Interviewer: What kind of surface does the binder cover on Tum1, the probable 3-mercaptopyruvate sulfurtransferase of Schizosaccharomyces pombe?

Designer: Mostly loops, with a few helical residues, mixing nonpolar, polar and charged side chains. Every structure here, and every verdict on whether binding rises, falls or holds, is computed rather than measured.

Interviewer: The target sequence is: MFSVGKKISFILPIKGVLQKLKDNAQKTVLLDATWYLPTDTKNGKKEYLESRLPGAQYFDIDEAKDHKNPLPHMLPPADEFASYVGKLGIDRNTNVIIYDRKGFFSSPRVFWTFKVFGHEHVFLFPNAFNAWKTEGLELETGEPRTPKPVVYEGAKLNKDLVASFDDIVKVIESPDAAGVHIVDARAHERFLGNVPESRPGLASGHIPTSINIPFTETTAAGITAPKPEEDLEKVFSSHGLTDKSVPIITSCGSGVTASVLFAALKECGFKDVRVYDESWSGYGKRANEDSSLLATGP

The 80-residue minibinder starts as: DKYVRIRISGVDPELLRKFAEEVQRIAEKYGVKVEIYVDGDTIEITLRGLSEDTAEWLIFELRWLAYELGIKVEVEFRKE

Backbone model:
């Protein structure tokens, strides 16, 4: 008995997207996951209401969160996730194809969220608007379509995809015995501790033992798509990430760009990748109060 | 010609230099010409020879960089 598995990418080109949309046996829902910085003049929901890929529903990262947690963008409880996506017409057997207007920026966060709650039929469509236009296809304008709500059953948090603060502490207390790489997606100057954090009460620096791979190193120019797999392999290997079996925890400011690294690492076949959902928003406060949690410099 | 212009003032000179270096690196990715004018604590960066689509992608990446560095920027895109 032999088994030669072809890698099936969760990152779909336009032909793969169109094929799934045509499939009458399996429901497919497009999700617009466009999100912008608070300092940006653009608004993802407003843009969605003006135009979208045909039939797309909007997934609001700032709405689908743990509203009881003061930290930004924390995962919602499983039942609230289920209720949220069920209102968008998504059940457990629905193919979910996620895009964002920038290409490969906020959609990986939503991809990761679905994976965390056990949704297997989830895919990314980078550079979606340009690909759609190039194929000669029209956008949908006017009133968005109203999905028929469904019941989403079986949402359960998969702890293998989420790292907690306690998980981070275990790594930094015994780095050799843990055998885990912590990878920081933030800009290099934030990692070094050379610029103040925008929020008061957060230390400037990084998690001890972590390595810095600013998420833009993994993307094409303009953050439109991930780099081709061959180039991603070079980015990761240049930072010492060559053994695909070694566990990796990604972190950033609030979990959005750490999810870009999550998707890029999974595309390259890294087997055990988790996102530290609190990221610096939670960790940096603790590190400000306990210097053993803080590193600065290279 | 189309251009993107970035204006920054009141920023630590070393941080401003690092920002300008990163802007240069980003512009090279797009094959875009960069003109930098510095006057005291104010910098004006002009990026030329780009399409509207390239300008939009450049502006997004530049705003992200400014956000990451804690720099407030004024960005405009114009045709002339």
């Amino acid at each position: 008995m032999f088994s030669v598995g072809k890698k099936i990418s969760f990152i779909l080109p336009i032909k793969g997207v169109l094929q799934k949309l045509k499939d009458n046996a399996q429901k497919t829902v497009l999700l617009d996951a466009t999100w912008y910085l608070p300092t940006d003049t653009k608004n993802g929901k407003k843009e969605y209401l003006e135009s979208r890929l045909p039939g797309a529903q909007y997934f609001d990262i700032d709405e689908a969160k743990d509203h009881k947690n003061p930290l930004p963008h924390m995962l919602p409880p499983a039942d609230e996730f289920a209720s949220y996506v069920g209102k968008l017409g998504i059940d457990r057997n629905t193919n979910v194809i996620i895009y964002d207007r920038k290409g490969f920026f906020s959609s990986p966060r939503v991809f990761w969220t679905f994976k965390v709650f056990g949704h297997e039929h989830v895919f990314l469509f980078p550079n979606a608007f340009n690909a759609w236009k190039t194929e000669g296809l029209e956008l949908e304008t006017g009133e968005p379509r109203t999905p028929k709500p469904v019941v989403y059953e079986g949402a359960k948090l998969n702890k293998d995809l989420v790292a907690s603060f306690d998980d981070i502490v275990k790594v930094i207390e015994s780095p050799d015995a843990a055998g885990v790489h912590i990878v920081d997606a933030r800009a290099h100057e934030r990692f070094l501790g050379n610029v103040p954090e925008s929020r008061p009460g957060l230390a400037s620096g990084h998690i001890p033992t972590s390595i810095n791979i600013p998420f833009t190193e993994t993307t094409a120019a303009g953050i439109t798509a991930p780099k081709p797999e061959e180039d991603l392999e070079k980015v990761f290997s240049s930072h010492g990430l060559t053994d695909k079996s070694v566990p990796i925890i990604t972190s950033c400011g609030s979990g959005v760009t750490a999810s870009v690294l999550f998707a890029a690492l999974k595309e390259c076949g890294f087997k055990d990748v988790r996102v530290y959902d609190e990221s610096w928003s939670g960790y940096g406060k603790r590190a400000n109060e306990d210097s053993s949690l803080l590193a600065t410099g290279p | 010609d189309k251009y993107v212009r970035i204006r920054i003032s009141g920023v630590d000179p070393e941080l401003l230099r690092k920002f300008a270096e990163e802007v240069q690196r980003i512009a090279e990715k797009y094959g875009v010409k960069v003109e930098i004018y510095v006057d005291g604590d104010t910098i004006e960066i002009t990026l030329r020879g780009l399409s509207e689509d390239t300008a939009e992608w450049l502006i997004f990446e530049l705003r992200w960089l400014a956000y990451e560095l804690g720099i407030k920027v004024e960005v405009e895109f114009r045709k002339e």

Each mutant is compared with the baseline, the best design so far. Is the mutant with binder Tyr30 to Trp in helix 1, plus Glu61 to Ser and Tyr67 to Phe in helix 2, a stronger binder?

Designer: No, it's predicted to be probably weaker. Neither it nor the starting design can be placed reliably on the target, so contacts offer no explanation.

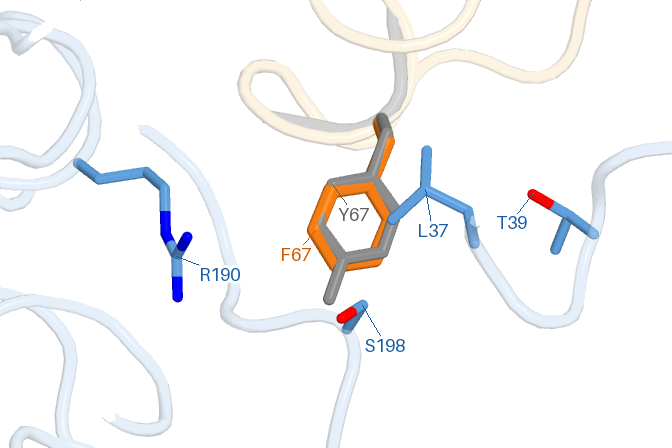
Binder Tyr67 to Phe, with the old side chain gray, the new one orange, and target Leu37, Thr39, Arg190 and Ser198 blue. The close-ups each come from a single predicted structure, whose polar contacts are dashed; the text counts only contacts that most of the models share.

Interviewer: Is it true that Glu22 to Met and Gln24 to Ile in helix 1, with Tyr67 to Trp, would leave binding unaffected?

Designer: No, predicted binding drops. Again there is no trustworthy pose to interpret, and the starting design remains the baseline.

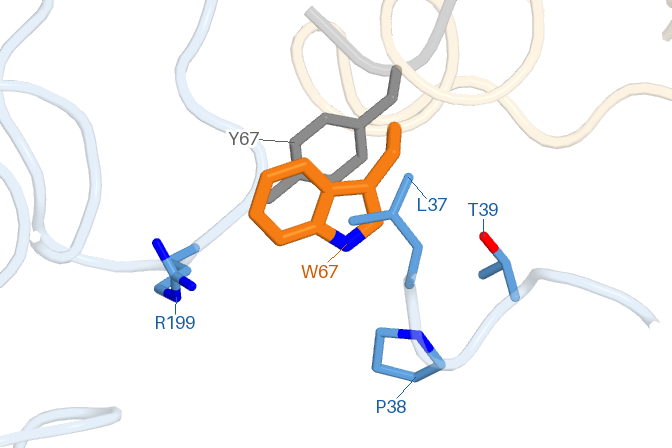
Binder Tyr67 to Trp, with target Leu37, Pro38, Thr39 and Arg199.

Interviewer: Is binding diminished with Gln24 to Ile alone?

Designer: No, it is computed to be about the same. Trading this polar amide for a branched hydrocarbon leaves the binder's placement unsettled, and the baseline stays.

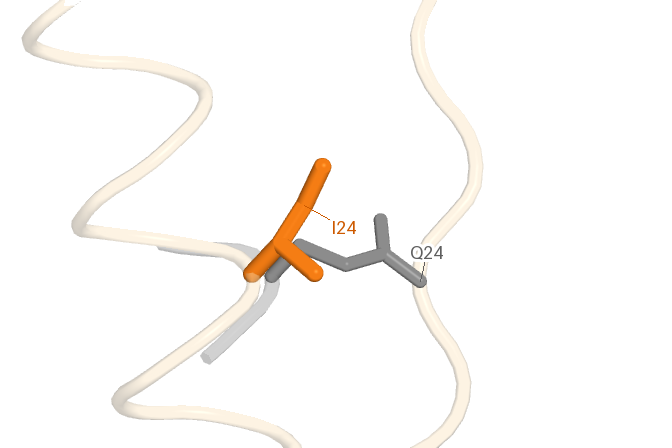
Binder Gln24 to Ile, with no target residue near enough to draw.

Interviewer: Can Glu22 to Leu, Gln24 to Ile and Glu61 to Tyr together be regarded as beneficial?

Designer: Yes, the predicted benefit is large, and all three enter the baseline. The binder now has a defined pose, with Tyr61 resting against target Thr216. An aromatic ring plausibly covers threonine's methyl group better than a carboxylate does. Leu22 and Ile24 make no consistent target contact, so Tyr61 is a tempting explanation, but it isn't tested alone.

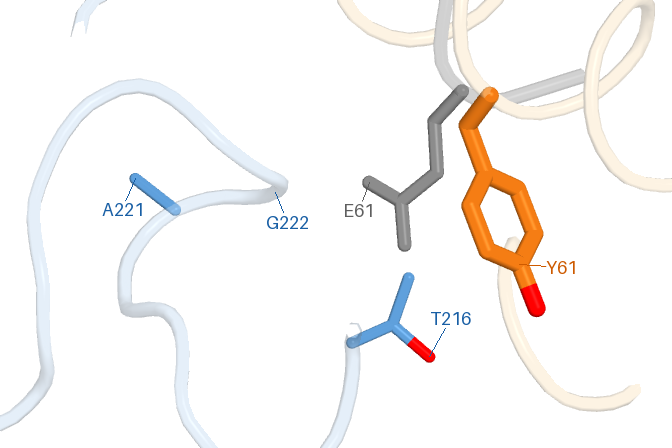
Binder Glu61 to Tyr, with target Thr216, Ala221 and Gly222.

Interviewer: Do Tyr30 to Thr, Tyr61 to Ser and, also in helix 2, Trp64 to Met make a better or a worse binder?

Designer: A far worse one, by prediction, and the pose becomes uncertain. In the baseline, Tyr30 meets target Ala221, Tyr61 meets target Thr216, and Trp64 lies against target Leu37, Ala187, Phe215 and Thr216. Smaller side chains probably cannot cover this largely nonpolar surface, though the loss can't be assigned to any one ring. All three aromatics stay.

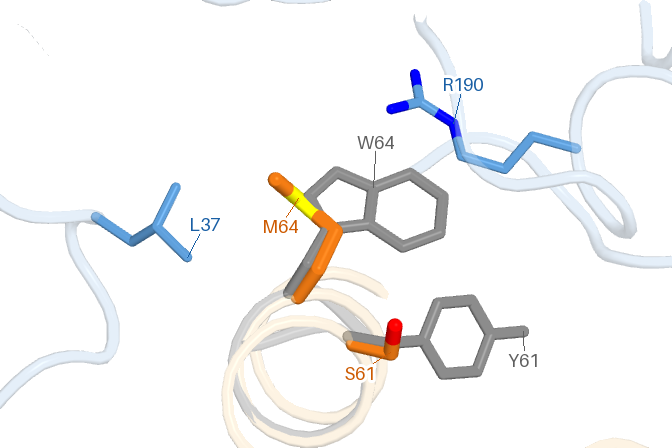
Binder Trp64 to Met and Tyr61 to Ser, with the old binder overlaid on the new pose, and target Leu37 and Arg190.

Interviewer: Take Leu22 back to Glu and Lys29 to Leu in helix 1, Val32 to Ile in a loop, and Val75 to Ile in strand 4. Is that mutant a stronger binder?

Designer: Yes, it's predicted to be far stronger, and it becomes the baseline. None of these positions holds a steady target contact before or after. Elsewhere, binder Leu15 gains contact with target Glu189, while binder Glu68 and Leu69 lose target Arg186 and Val195, respectively. Those shifts hardly explain so large a gain. The added hydrocarbon might stabilize the binder's own fold, but that is conjecture.

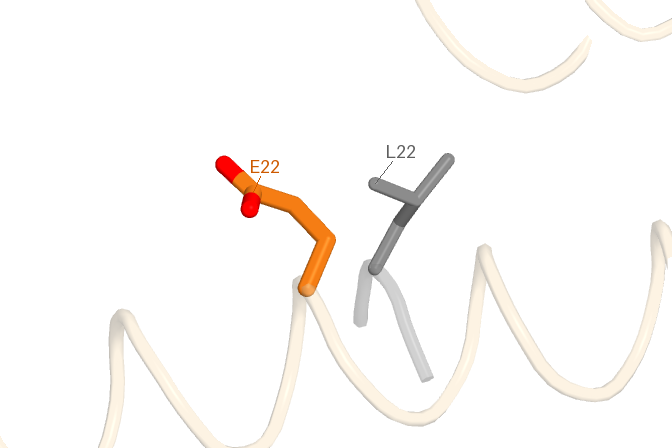
Binder Leu22 to Glu, with no target residue within drawing range.

Interviewer: Is it true that Leu69 to Met, in helix 2, would leave binding unaffected?

Designer: Yes, essentially unaffected in the prediction. Leu69 sits against target Glu189, whereas the more flexible Met only grazes it and Val195. Binder Glu56 gains a salt bridge to target Lys42, Trp64 trades target Thr216 for Arg186, and Tyr67 loses target Leu37. These changes may offset one another. The baseline stands.

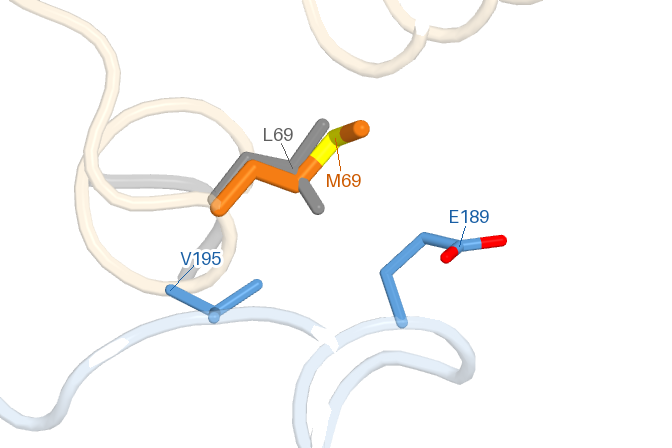
Binder Leu69 to Met, with target Glu189 and Val195.

Interviewer: Is binding diminished when Leu69 to Met comes with Glu22 to Gln and, in strand 3, Thr42 to Lys?

Designer: No, modelled binding holds about level, so the baseline is unchanged. Binder Gln22 and Lys42 have no lasting target contact, and Met69 meets target Glu189 as Leu does. Binder Tyr30 gains a hydrogen bond to the backbone of target Ala221, Asp53 a salt bridge to target Lys133, and Glu68 contact with target Arg186, while Leu15 loses target Glu189. New polar contacts need not help, perhaps because they replace interactions with water.

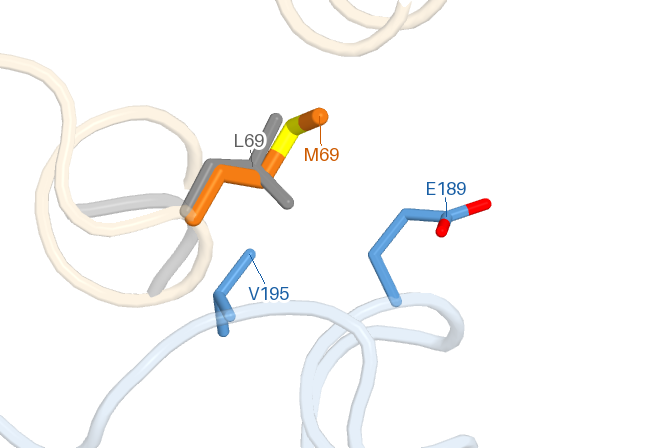
Binder Leu69 to Met in this combination, with target Glu189 and Val195.

Interviewer: Can Val11 to Met and Asp12 to Asn in a loop, with Asp53 to Tyr in helix 2, be regarded as beneficial?

Designer: No, they are predicted to be inconsequential, and aren't adopted. Position 11 has no regular partner on the target, and position 12 only brushes target Asn194 either way. Where Asp53 skims target Asn130, the longer Tyr leans on it and hydrogen bonds to target Asn127, without evident benefit in this combination.

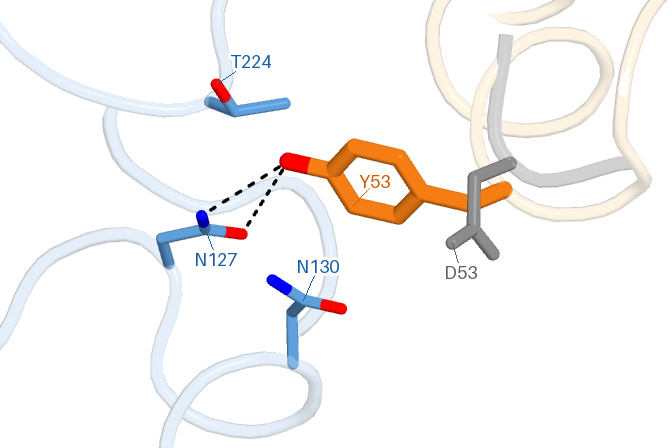
Binder Asp53 to Tyr, with target Asn127, Asn130 and Thr224.

Interviewer: Do Leu29 to Glu, Asp53 to Tyr and Leu69 to Met make a better or a worse binder?

Designer: Neither; computed binding stays comparable, and the baseline holds. Position 29 still doesn't engage the target. Tyr53 hydrogen bonds to target Asn127 and lies against it, Asn130 and Thr224, while binder Tyr30 bonds to the backbone of target Ala221. Met69 has only a glancing contact with target Glu189 and Val195. Why the added contacts bring no gain is unclear.

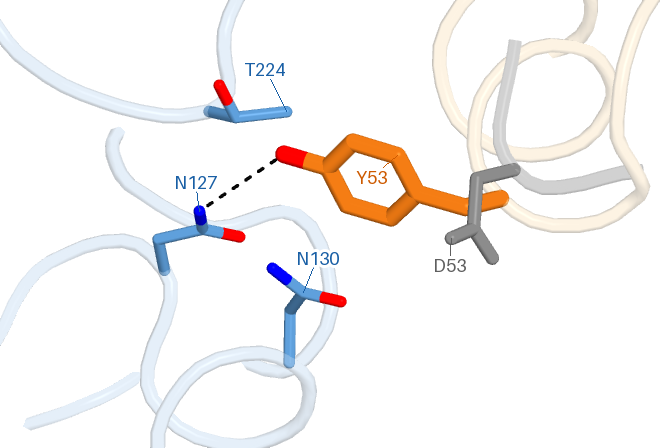
Binder Asp53 to Tyr in this mutant, with target Asn127, Asn130 and Thr224.

Interviewer: Is the mutant with Asp39 to Glu, in strand 2, and Leu69 to Met a stronger binder?

Designer: No, it's expected to bind about as well, and isn't kept. Binder position 39 retains its charge and still lacks a steady target contact, while Met69 again only skims target Glu189 and Val195.

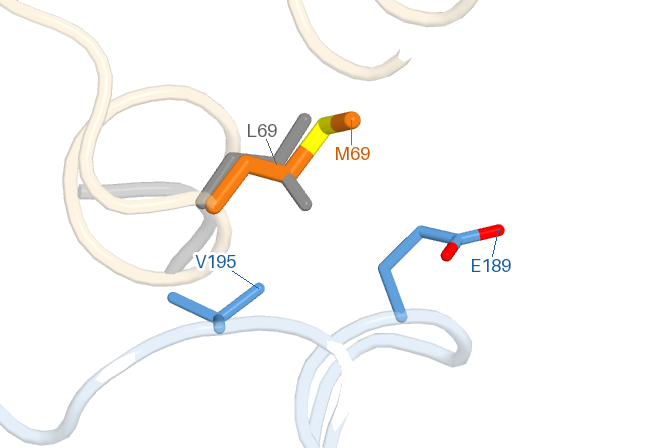
Binder Leu69 to Met, shown with target Glu189 and Val195.

Interviewer: Is it true that Asp39 to Glu, Asp53 to Tyr and Leu69 to Met together would leave binding unaffected?

Designer: No, predicted binding rises slightly, and this becomes the baseline. Tyr53 hydrogen bonds to target Asn127 and rests on Asn130 and Thr224, and binder Trp64 picks up target Phe105. Only Tyr53 separates this mutant from the previous one, so its reach and hydroxyl probably help here. Similar contacts bring no gain in the other Tyr53 mutants, suggesting a small effect that depends on context.

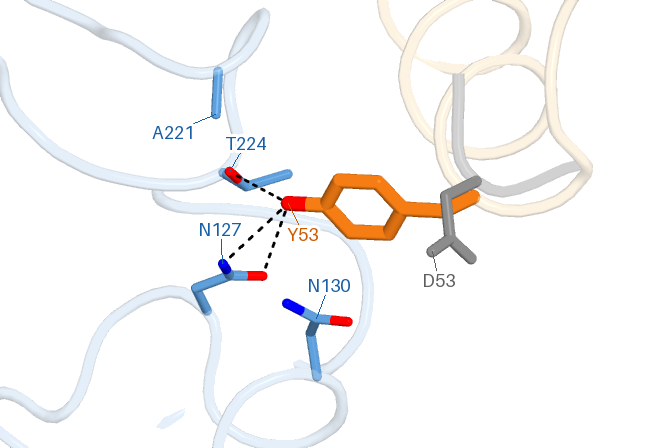
Binder Asp53 to Tyr, with target Asn127, Asn130, Ala221 and Thr224.

Interviewer: Is binding diminished with Phe60 to Val, in helix 2?

Designer: Yes, greatly diminished in the prediction, so Phe60 stays. Its ring nestles among target Tyr36, Lys102, Phe105 and Ile223, whereas the Val mutant has no dependable pose. Valine is also nonpolar, but is probably too short to span those residues, and its branching suits helices less well.

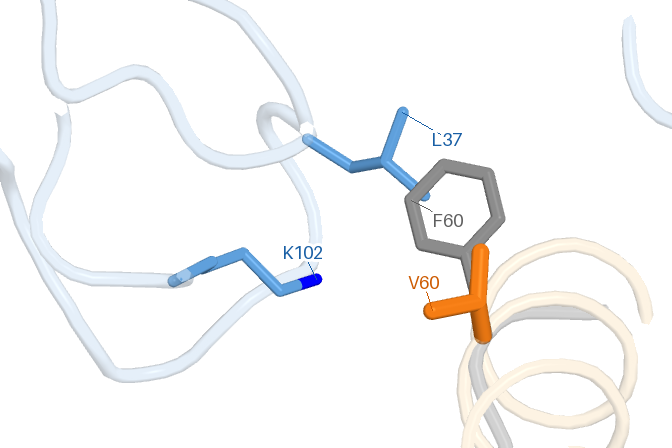
Binder Phe60 to Val, with the old binder overlaid on the new pose, and target Leu37 and Lys102.

Interviewer: Can Leu65 to Met and Glu68 to Met, both in helix 2, be regarded as beneficial?

Designer: No, the pair is predicted to be severely detrimental, leaving the binder without a clear placement. Leu65 only grazes target Ala187, but Glu68 hydrogen bonds to that residue's backbone and forms a salt bridge with target Arg190, fitting against both. Methionine cannot replace those polar interactions, which is the likelier cause, although the two mutations aren't separated.

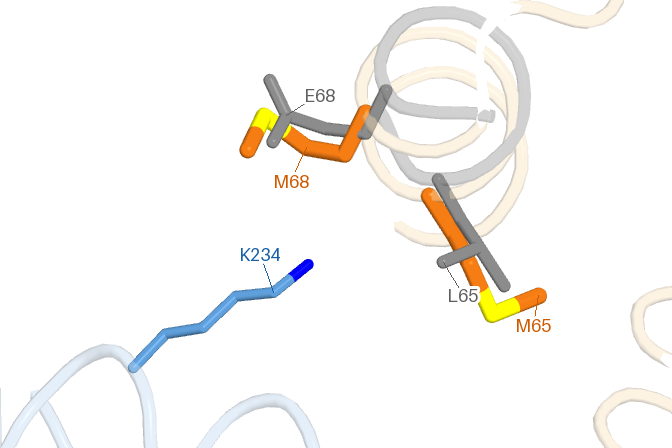
Binder Glu68 to Met and Leu65 to Met, with the old binder overlaid on the new pose, and target Lys234.

Interviewer: Which design comes out best overall?

Designer: The baseline that adds Glu39, Tyr53 and Met69 to the earlier Ile24, Leu29, Ile32, Tyr61 and Ile75. It is predicted to bind far better than the start, with a confidently modelled interface. Its sequence is: DKYVRIRISGVDPELLRKFAEEVIRIAELYGIKVEIYVEGDTIEITLRGLSEYTAEWLIFYLRWLAYEMGIKVEIEFRKE

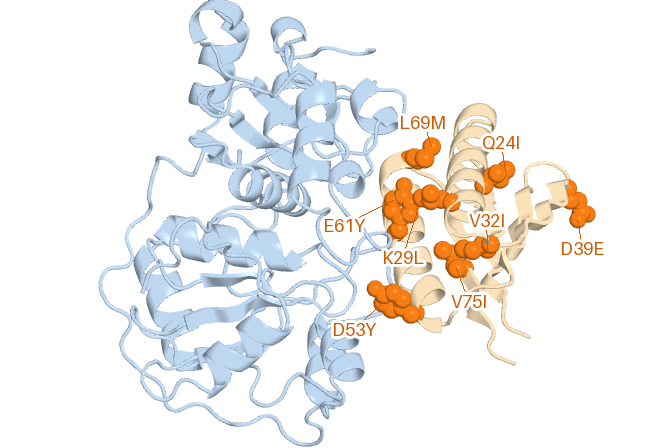
The whole final complex, with the target pale blue, the binder pale orange, and side chains that differ from the start as orange spheres.

Interviewer: What does this target want from a binder?

Designer: The predictions favor large aromatics along helix 2. Binder Phe60 fits among target Tyr36, Lys102, Phe105 and Ile223, Trp64 spans target Leu37, Phe105, Ala187, Phe215 and Thr216, and Tyr61 also covers that threonine. Binder Tyr67 meets target Leu37 and Thr39, while Trp57, never mutated, lies over target Ala221, Gly222 and Thr224.

Around those rings, they favor matched polar partners, notably a carboxylate at binder position 68 for target Arg190 and the Ala187 backbone. Binder Tyr53 reaches target Asn127 for a modest gain at best. The model also pairs binder Glu56 with target Lys42 and binder Lys18 with target Glu189, beside binder Leu15, though no mutation tests these three.

The predictions argue against shrinking Phe60, stripping the aromatics at 30, 61 and 64 together, or replacing Leu65 and Glu68 with methionines. They also favor attention to positions outside the interface, since one large predicted gain comes entirely from mutations there.